# A nanobody at the strand and helix surface of an AsnC/Lrp family protein

This site asks a binder to handle several kinds of chemistry in a small space. Aliphatic side chains from the target's strands and final helix lie among arginines, an aspartate, serines and exposed backbone groups. Covering the nonpolar surface means taking water from some of those polar neighbors, which then need other partners.

The target is a transcription regulator AsnC/Lrp ligand binding domain-containing protein from a Euryarchaeota archaeon, possibly just one domain of it. The binder is a 125-residue nanobody.

Target sequence: MPRLNKAARGKRRWVGVVFDDKVMSSRQLIQSLSDNLETVKIAWASDDEKIMILGVKLQEYPMLIKNIRETVGVRSLTSSGKIRLVKSRLDSILN

Starting nanobody: DVQLVESGGGLVQPGGSLRLSCAASGRSFSRRIMGWFRQAPGKEREFVVAILSDVPLDDAVSLEGRFTISRDNAKNTVYLQINSLRPEDTAVYYCASISRSNLAGYFRPSSVDYWGQGTLVTVSS

In silico complex, binder last:
Amino acid sequence: MPRLNKAARGKRRWVGVVFDDKVMSSRQLIQSLSDNLETVKIAWASDDEKIMILGVKLQEYPMLIKNIRETVGVRSLTSSGKIRLVKSRLDSILN
Amino acid sequence: DVQLVESGGGLVQPGGSLRLSCAASGRSFSRRIMGWFRQAPGKEREFVVAILSDVPLDDAVSLEGRFTISRDNAKNTVYLQINSLRPEDTAVYYCASISRSNLAGYFRPSSVDYWGQGTLVTVSS
Repeated sequence: MPRLNKAARGKRRWVGVVFDDKVMSSRQLIQSLSDNLETVKIAWASDDEKIMILGVKLQEYPMLIKNIRETVGVRSLTSSGKIRLVKSRLDSILN
Repeated sequence: DVQLVESGGGLVQPGGSLRLSCAASGRSFSRRIMGWFRQAPGKEREFVVAILSDVPLDDAVSLEGRFTISRDNAKNTVYLQINSLRPEDTAVYYCASISRSNLAGYFRPSSVDYWGQGTLVTVSS
């Protein structure tokens, strides 16, 4: 990543993801996605844990997206620097 | 009972832009995943982009944001805006309708319930 300004270094980007539980459990997939990352966290999960919001420090976001794309059983749906926007978009998708 | 009709393909120069349309006949598909796939000569059909409700589904890293999907529910139409066209974008582009139950697999051709007939995009000078 290019050098971030001071205000951006603490910021997170939020990713709504969907898991295909016919492949592996979502918890196992998150561990795999996070192996080379230090700042991934789960901010929200649906009751069945098939849909989640992951957060990551902005510096690690490109690698998280690369890991998601390369992992069978997980797919990104939407992302934003604002978690409320991700939640709103997921509500629209699910309803 | 669903028909999808693509239009807007044609010959365009590298660096140019093109907007494809997909008109859905019959009942509204506002609750379906709508998507675009493409097939270059000698290759398998590949996923481009999809939308559910008003939310473009995010799988654009390999496409560098050059492909933008949108929908117009009043016209029952889905659009694909293609910018910064490159010769490798030459392909037949297919509109696709996918059940919401396949949300985890919207990128797979095997998950598509209905295909359009395709529209050819050729990028050359």

Numbering is sequential along each chain and follows no antibody scheme. Every structure and verdict here comes from prediction, with no affinity measured.

At the start, the binder's CDR2 lays L52, V55 and L57 against target I93, pairs the backbone of D58 with target L77, and uses D59 to form salt bridges with target R69 and R75. From CDR3, L103 meets target L77 and I93, while Y106 and F107 lean on target R75. Each mutant is made from the current lead, initially this design, and compared with it.

## 1. R to E at position 100

Changing R to E at position 100 in CDR3 is strongly disfavored by the calculation. The arginine donates a hydrogen bond to the backbone of target I93, near the end of the last helix. Glutamate cannot do that, and a helix's C-terminal end generally suits positive charge better. The mutant has no reliable pose, so this explanation is an inference.

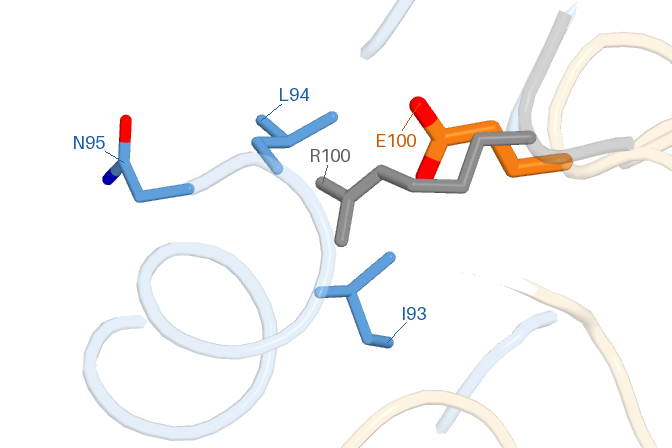
R to E at position 100, with the old side chain gray, the new one orange, and target I93, L94 and N95 blue. Only one of the repeated predictions is pictured each time, with dashes for its possible hydrogen bonds; the description keeps to bonds found in a majority of the models.

## 2. D to P at position 59

With D to P at position 59 in CDR2, the modelled interface deteriorates. The salt bridges to target R69 and R75 give way to proline contacts with target L77 and T78, and binder V61 leaves target I65. The new packing apparently does not repay the lost charge pairing or the added backbone constraint.

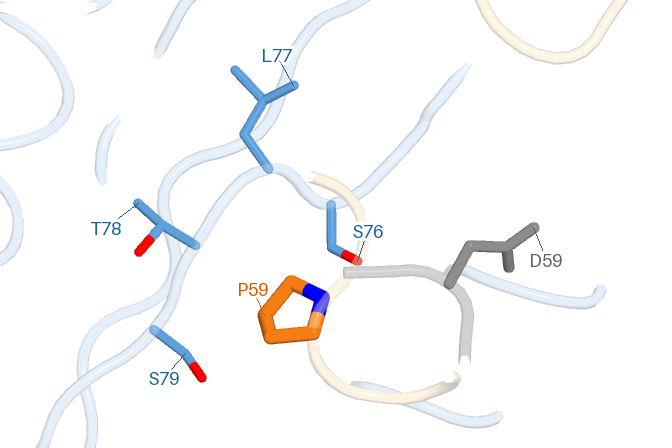
D to P at position 59 near target S76, L77, T78 and S79, with the old binder superposed on the new pose.

## 3. L to P at position 103

The calculation heavily disfavors L to P at position 103. This CDR3 leucine spans target L77 on a strand and I93 on the helix. Proline has less reach and restricts the loop, and either could matter, but no trustworthy pose emerges to distinguish them.

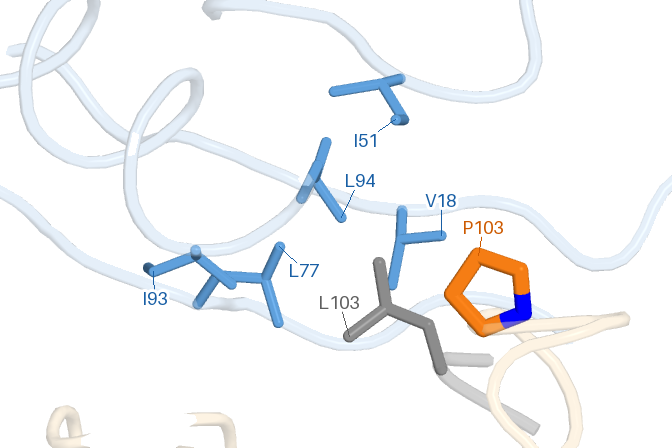
L to P at position 103, with target V18, I51, L77, I93 and L94.

## 4. P to A at position 56, S to A at position 111

This mutant combines P to A at position 56 with S to A at position 111, and the modelled interface improves. Both substitutions pass into the current lead.

Position 56 in CDR2 only grazes target L77 before and after, and position 111 in CDR3 makes no persistent contact. Elsewhere, binder D54 gains a hydrogen bond to target S92, while binder V61 loses target I65. Removing proline may let CDR2 settle differently, but neither substitution can be credited alone.

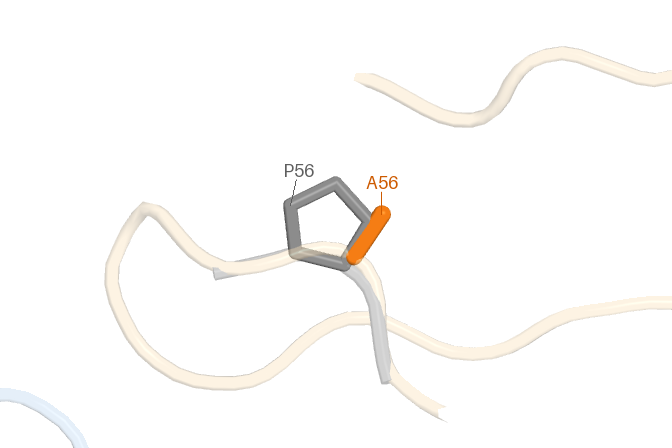
P to A at position 56, with no target residue near enough to draw.

## 5. L to A at position 52

L to A at position 52 in CDR2 is favored by the calculation and joins the current lead. Alanine still touches target I93. Binder S53 trades its hydrogen bond to the backbone of target S92 for one to the side chain, and binder D58 and Y106 gain packing against target T78 and L77, respectively. The smaller residue plausibly lets both loops seat more closely.

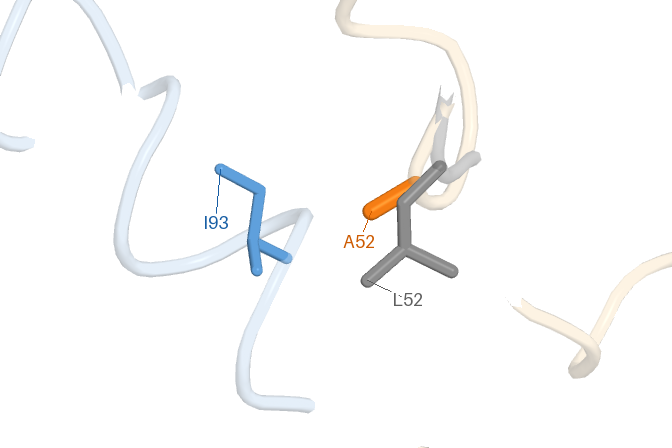
L to A at position 52, beside target I93.

## 6. L to S at position 103, Y to M at position 106

When L to S at position 103 accompanies Y to M at position 106, the modelled interface deteriorates sharply. In the current lead, the leucine covers target L77 and I93, while the tyrosine rests on target R75 and L77 and hydrogen bonds to the backbone of S76. Serine gives up nonpolar surface, and methionine lacks the ring and hydroxyl. The mutant cannot be placed with confidence, and the two effects cannot be separated.

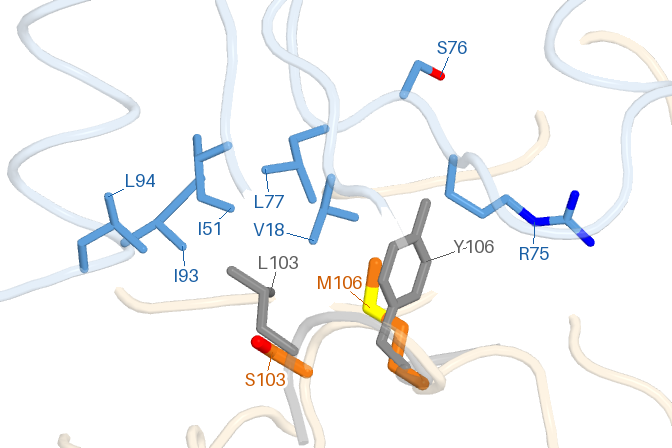
L to S at position 103 and Y to M at position 106, overlaid on the earlier pose, with target residues including R75, S76, L77 and I93.

## 7. D to T at position 58, F to W at position 107

Together, D to T at position 58 and F to W at position 107 are disfavored. Binder D58 lies along target S76, L77 and T78 and pairs backbones with L77, whereas threonine hardly reaches L77. Tryptophan keeps the phenylalanine's contact with target R75 and spreads onto V18, D20, G73 and V74, and binder Y106 also picks up target V18. Lost strand pairing may outweigh this extra coverage, although the tryptophan could carry its own cost.

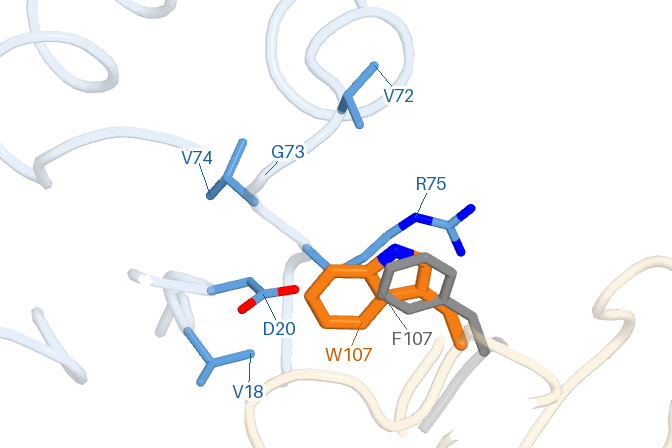
F to W at position 107, with target residues including V18, D20, G73, V74 and R75.

## 8. L to Y at position 103

The modelled interface deteriorates greatly with L to Y at position 103. The side chain leaves target L77 and I93 for V18, I51 and L94, and hydrogen bonds to target D48. Binder D58 gains a salt bridge to target R75 but loses T78, and binder S53 regains the backbone of target S92. The new polar contacts seem a poor exchange for leucine's fit between strand and helix.

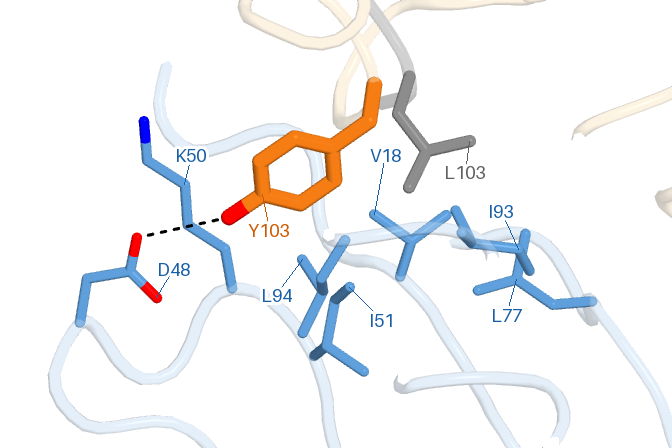
L to Y at position 103, among target residues including V18, D48, I51, L77, I93 and L94.

## 9. L to M at position 103

L to M at position 103 is strongly disfavored by the calculation. Methionine keeps target I93 but loses L77, and binder S53 switches from the side chain of target S92 to its backbone. Since methionine is also nonpolar and similar in size, leucine's branched shape probably matters here.

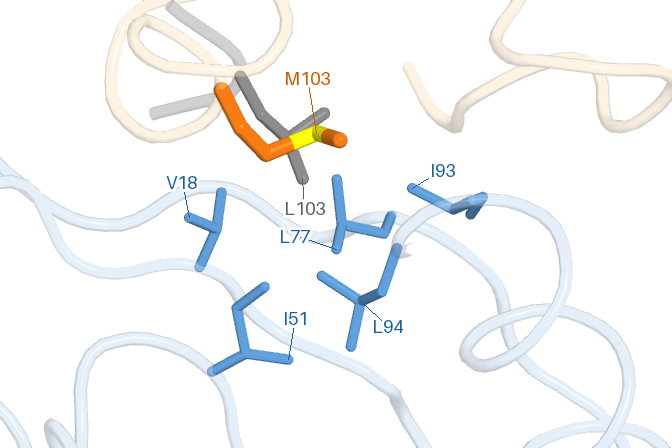
L to M at position 103, with target V18, I51, L77, I93 and L94.

## 10. F to D at position 107

With F to D at position 107 in CDR3, the modelled interface improves, and this mutant becomes the current lead. Aspartate preserves the packing against target R75 and adds a salt bridge to it, the likely source of the gain. Binder A104 now reaches target V18 and binder S53 adds a bond to the backbone of target S92, although binder D58 loses target T78.

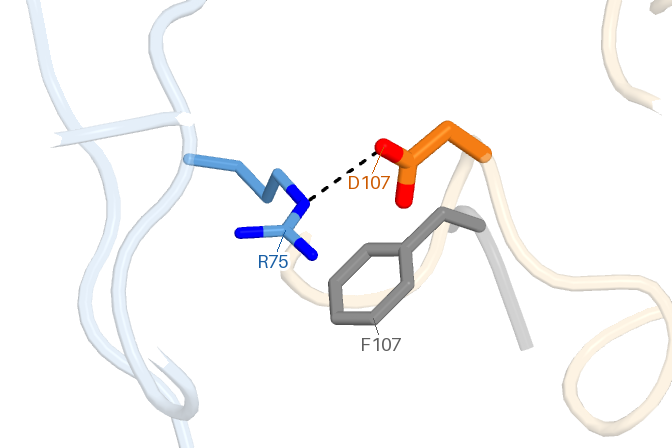
F to D at position 107, beside target R75.

## 11. L to P at position 57

The calculation strongly disfavors L to P at position 57. This CDR2 leucine bridges target L77 and I93, whereas proline touches L77 and T78, and the whole pose moves. Binder S53 and D54 lose their hydrogen bonds to target S92. Instead, binder S53 meets target R89, and binder D58 finds target R13 and Y61. The leucine appears to hold CDR2 in register against the helix.

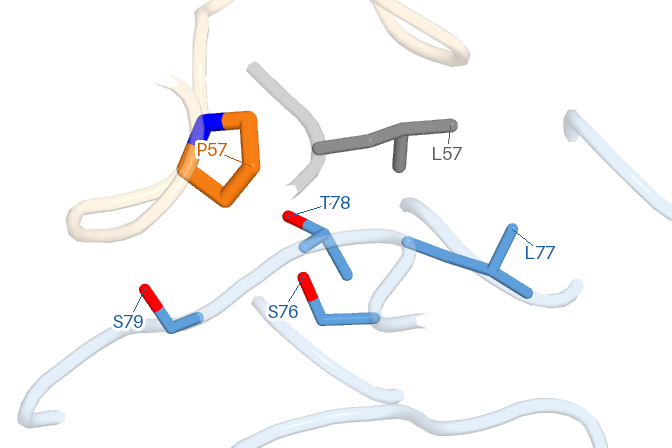
L to P at position 57 near target S76, L77, T78 and S79, with the old binder superposed on the new pose.

## 12. S to Q at position 101, A to D at position 104

Pairing S to Q at position 101 with A to D at position 104 makes the modelled interface deteriorate. Neither residue at position 101 has a lasting target contact. At position 104, aspartate sits against target V18 and D20 as alanine does, but now two negative charges are close together. Repulsion is the likelier explanation, though the substitutions are not tested separately.

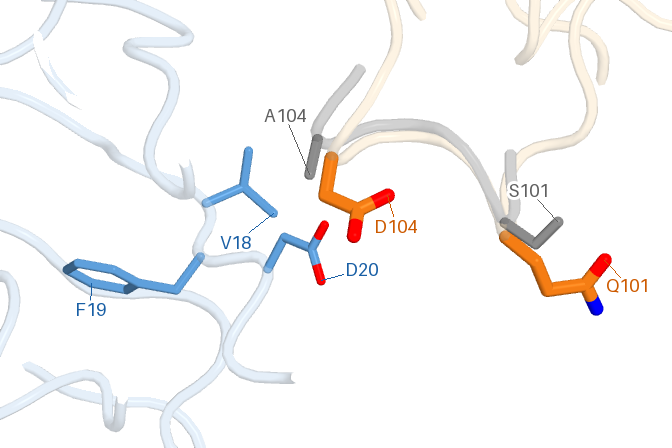
A to D at position 104 and S to Q at position 101, with target V18, F19 and D20.

## 13. L to Y at position 103, A to H at position 104

The mutant carrying L to Y at position 103 and A to H at position 104 is heavily disfavored. Leucine in the current lead touches target V18, L77 and I93, while tyrosine touches V18 and L94. Histidine adds target F19 to alanine's contacts, and binder D54 loses its bond to target S92. Mutant 8 suggests that tyrosine could account for the decline, leaving histidine's effect unknown.

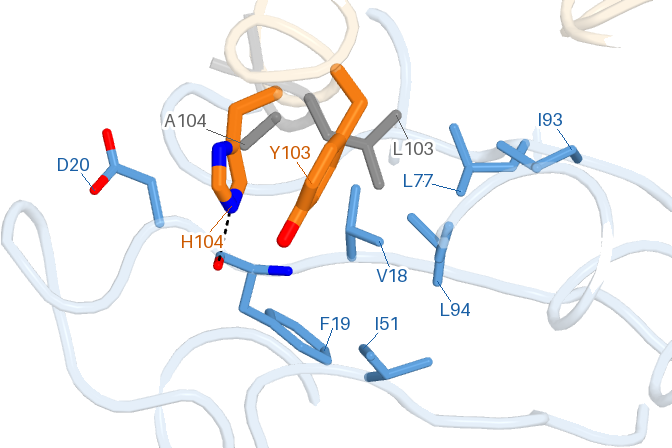
L to Y at position 103 and A to H at position 104, with target residues including V18, F19, D20, L77, I93 and L94.

## 14. S to L at position 53

S to L at position 53 in CDR2 is disfavored by the calculation. Serine hydrogen bonds to both the backbone and side chain of target S92. Leucine lies against target S92 and I93 but has no hydroxyl, so it probably covers polar groups without satisfying them.

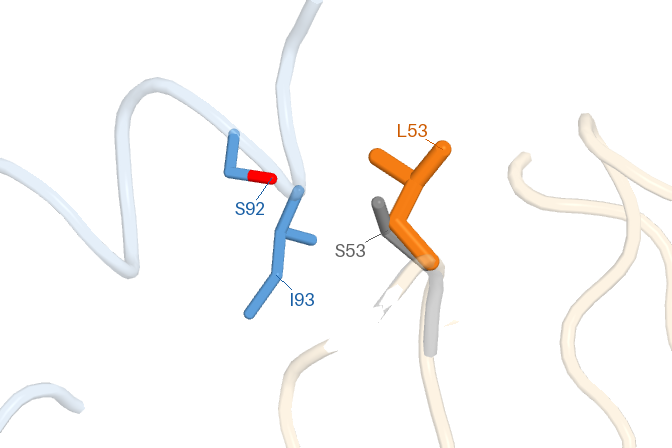
S to L at position 53, beside target S92 and I93.

## 15. A to N at position 104, D to Q at position 107

After A to N at position 104 and D to Q at position 107, the modelled interface deteriorates. Asparagine retains target V18 but loses D20. Neutral glutamine gives up the salt bridge and only brushes target R75, and binder S53 loses the backbone of target S92. This fits a role for negative charge at position 107 without isolating it.

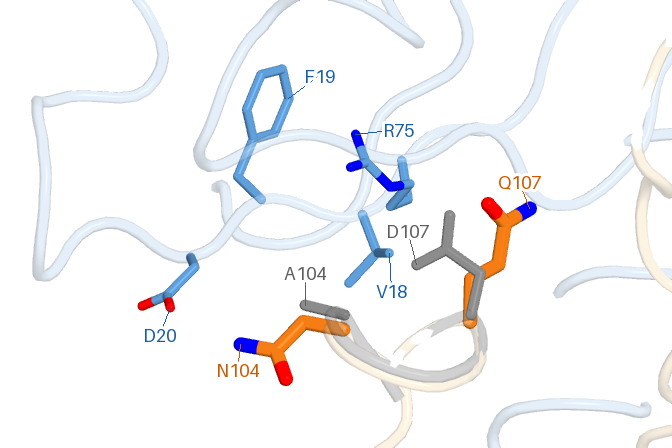
A to N at position 104 and D to Q at position 107, with target V18, F19, D20 and R75.

## 16. L to F at position 57, R to G at position 100

Combining L to F at position 57 with R to G at position 100 is strongly disfavored. Phenylalanine still contacts target L77 and I93, but binder D58 loses its backbone pairing with target L77 and its packing against S76. Binder S53 also loses the backbone of target S92. By now the arginine only skims target I93, L94 and N95, and glycine has no consistent contact. The ring may pry CDR2 off the strand, glycine may loosen CDR3, or both.

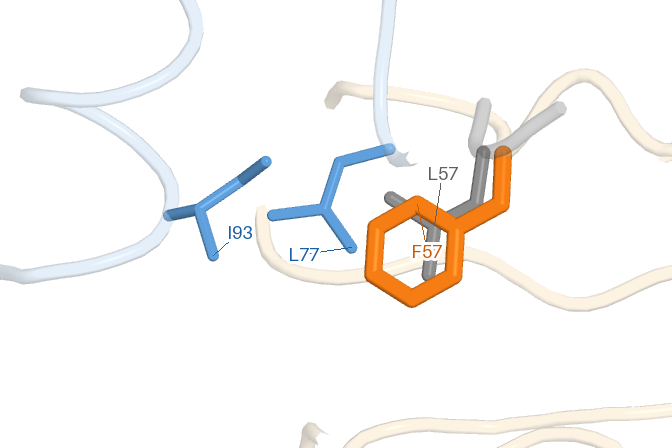
L to F at position 57, with target L77 and I93.

## 17. L to Y at position 103, with D107 present

L to Y at position 103, now alone on the lead containing D107, makes the modelled interface deteriorate steeply. Tyrosine keeps target V18 but exchanges L77 and I93 for L94. Binder D54 loses its hydrogen bond to target S92, and the backbone of binder D59 loses one to target R69. Once more, the ring seems unable to occupy leucine's place.

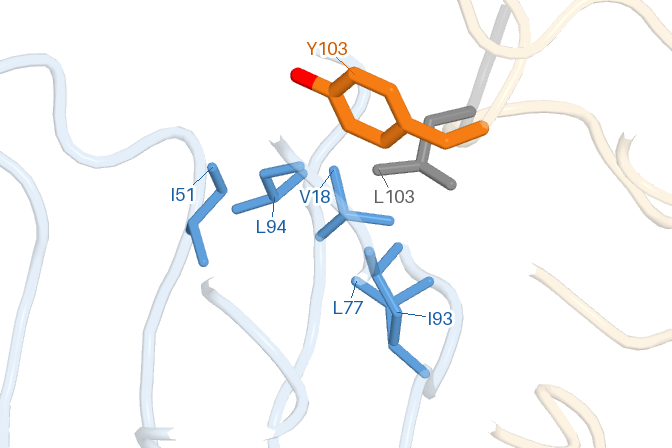
L to Y at position 103, with target V18, I51, L77, I93 and L94.

## The resulting design and what the target asks for

The best design is mutant 10, which the calculation favors far above the start and models with a confident interface. It carries L to A at position 52, P to A at position 56, F to D at position 107 and S to A at position 111.

Final nanobody: DVQLVESGGGLVQPGGSLRLSCAASGRSFSRRIMGWFRQAPGKEREFVVAIASDVALDDAVSLEGRFTISRDNAKNTVYLQINSLRPEDTAVYYCASISRSNLAGYDRPSAVDYWGQGTLVTVSS

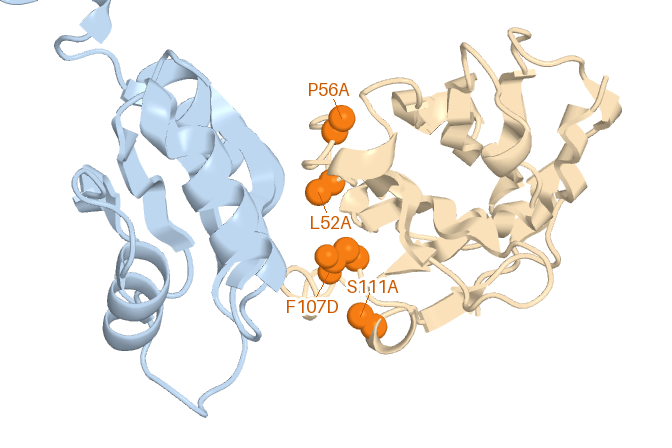
The final complex, with the target pale blue, the binder pale orange, and side chains that differ from the start as orange spheres.

The predictions favor a binder that covers target L77 and I93 with leucines at positions 57 and 103. Proline at either position is strongly disfavored, as are tyrosine and even methionine at 103. Beside this core, alanine is preferred to leucine at position 52.

Around the core, the favored models match polar groups closely. Binder S53 and D54 hydrogen bond to target S92, binder D58 pairs backbones with target L77, and binder Y106 bonds to the backbone of target S76. Aspartate is preferred to phenylalanine at position 107, opposite target R75. The support for keeping D58, Y106 and a small, neutral residue at 104 comes from double mutants, as does that for the alanines at 56 and 111.

For predicted binding, avoid glutamate at position 100, leucine at 53, proline at 59 and probably an acid facing target D20. Above all, the calculation favors keeping the leucine packing and its surrounding hydrogen bonds over adding contacts at their expense.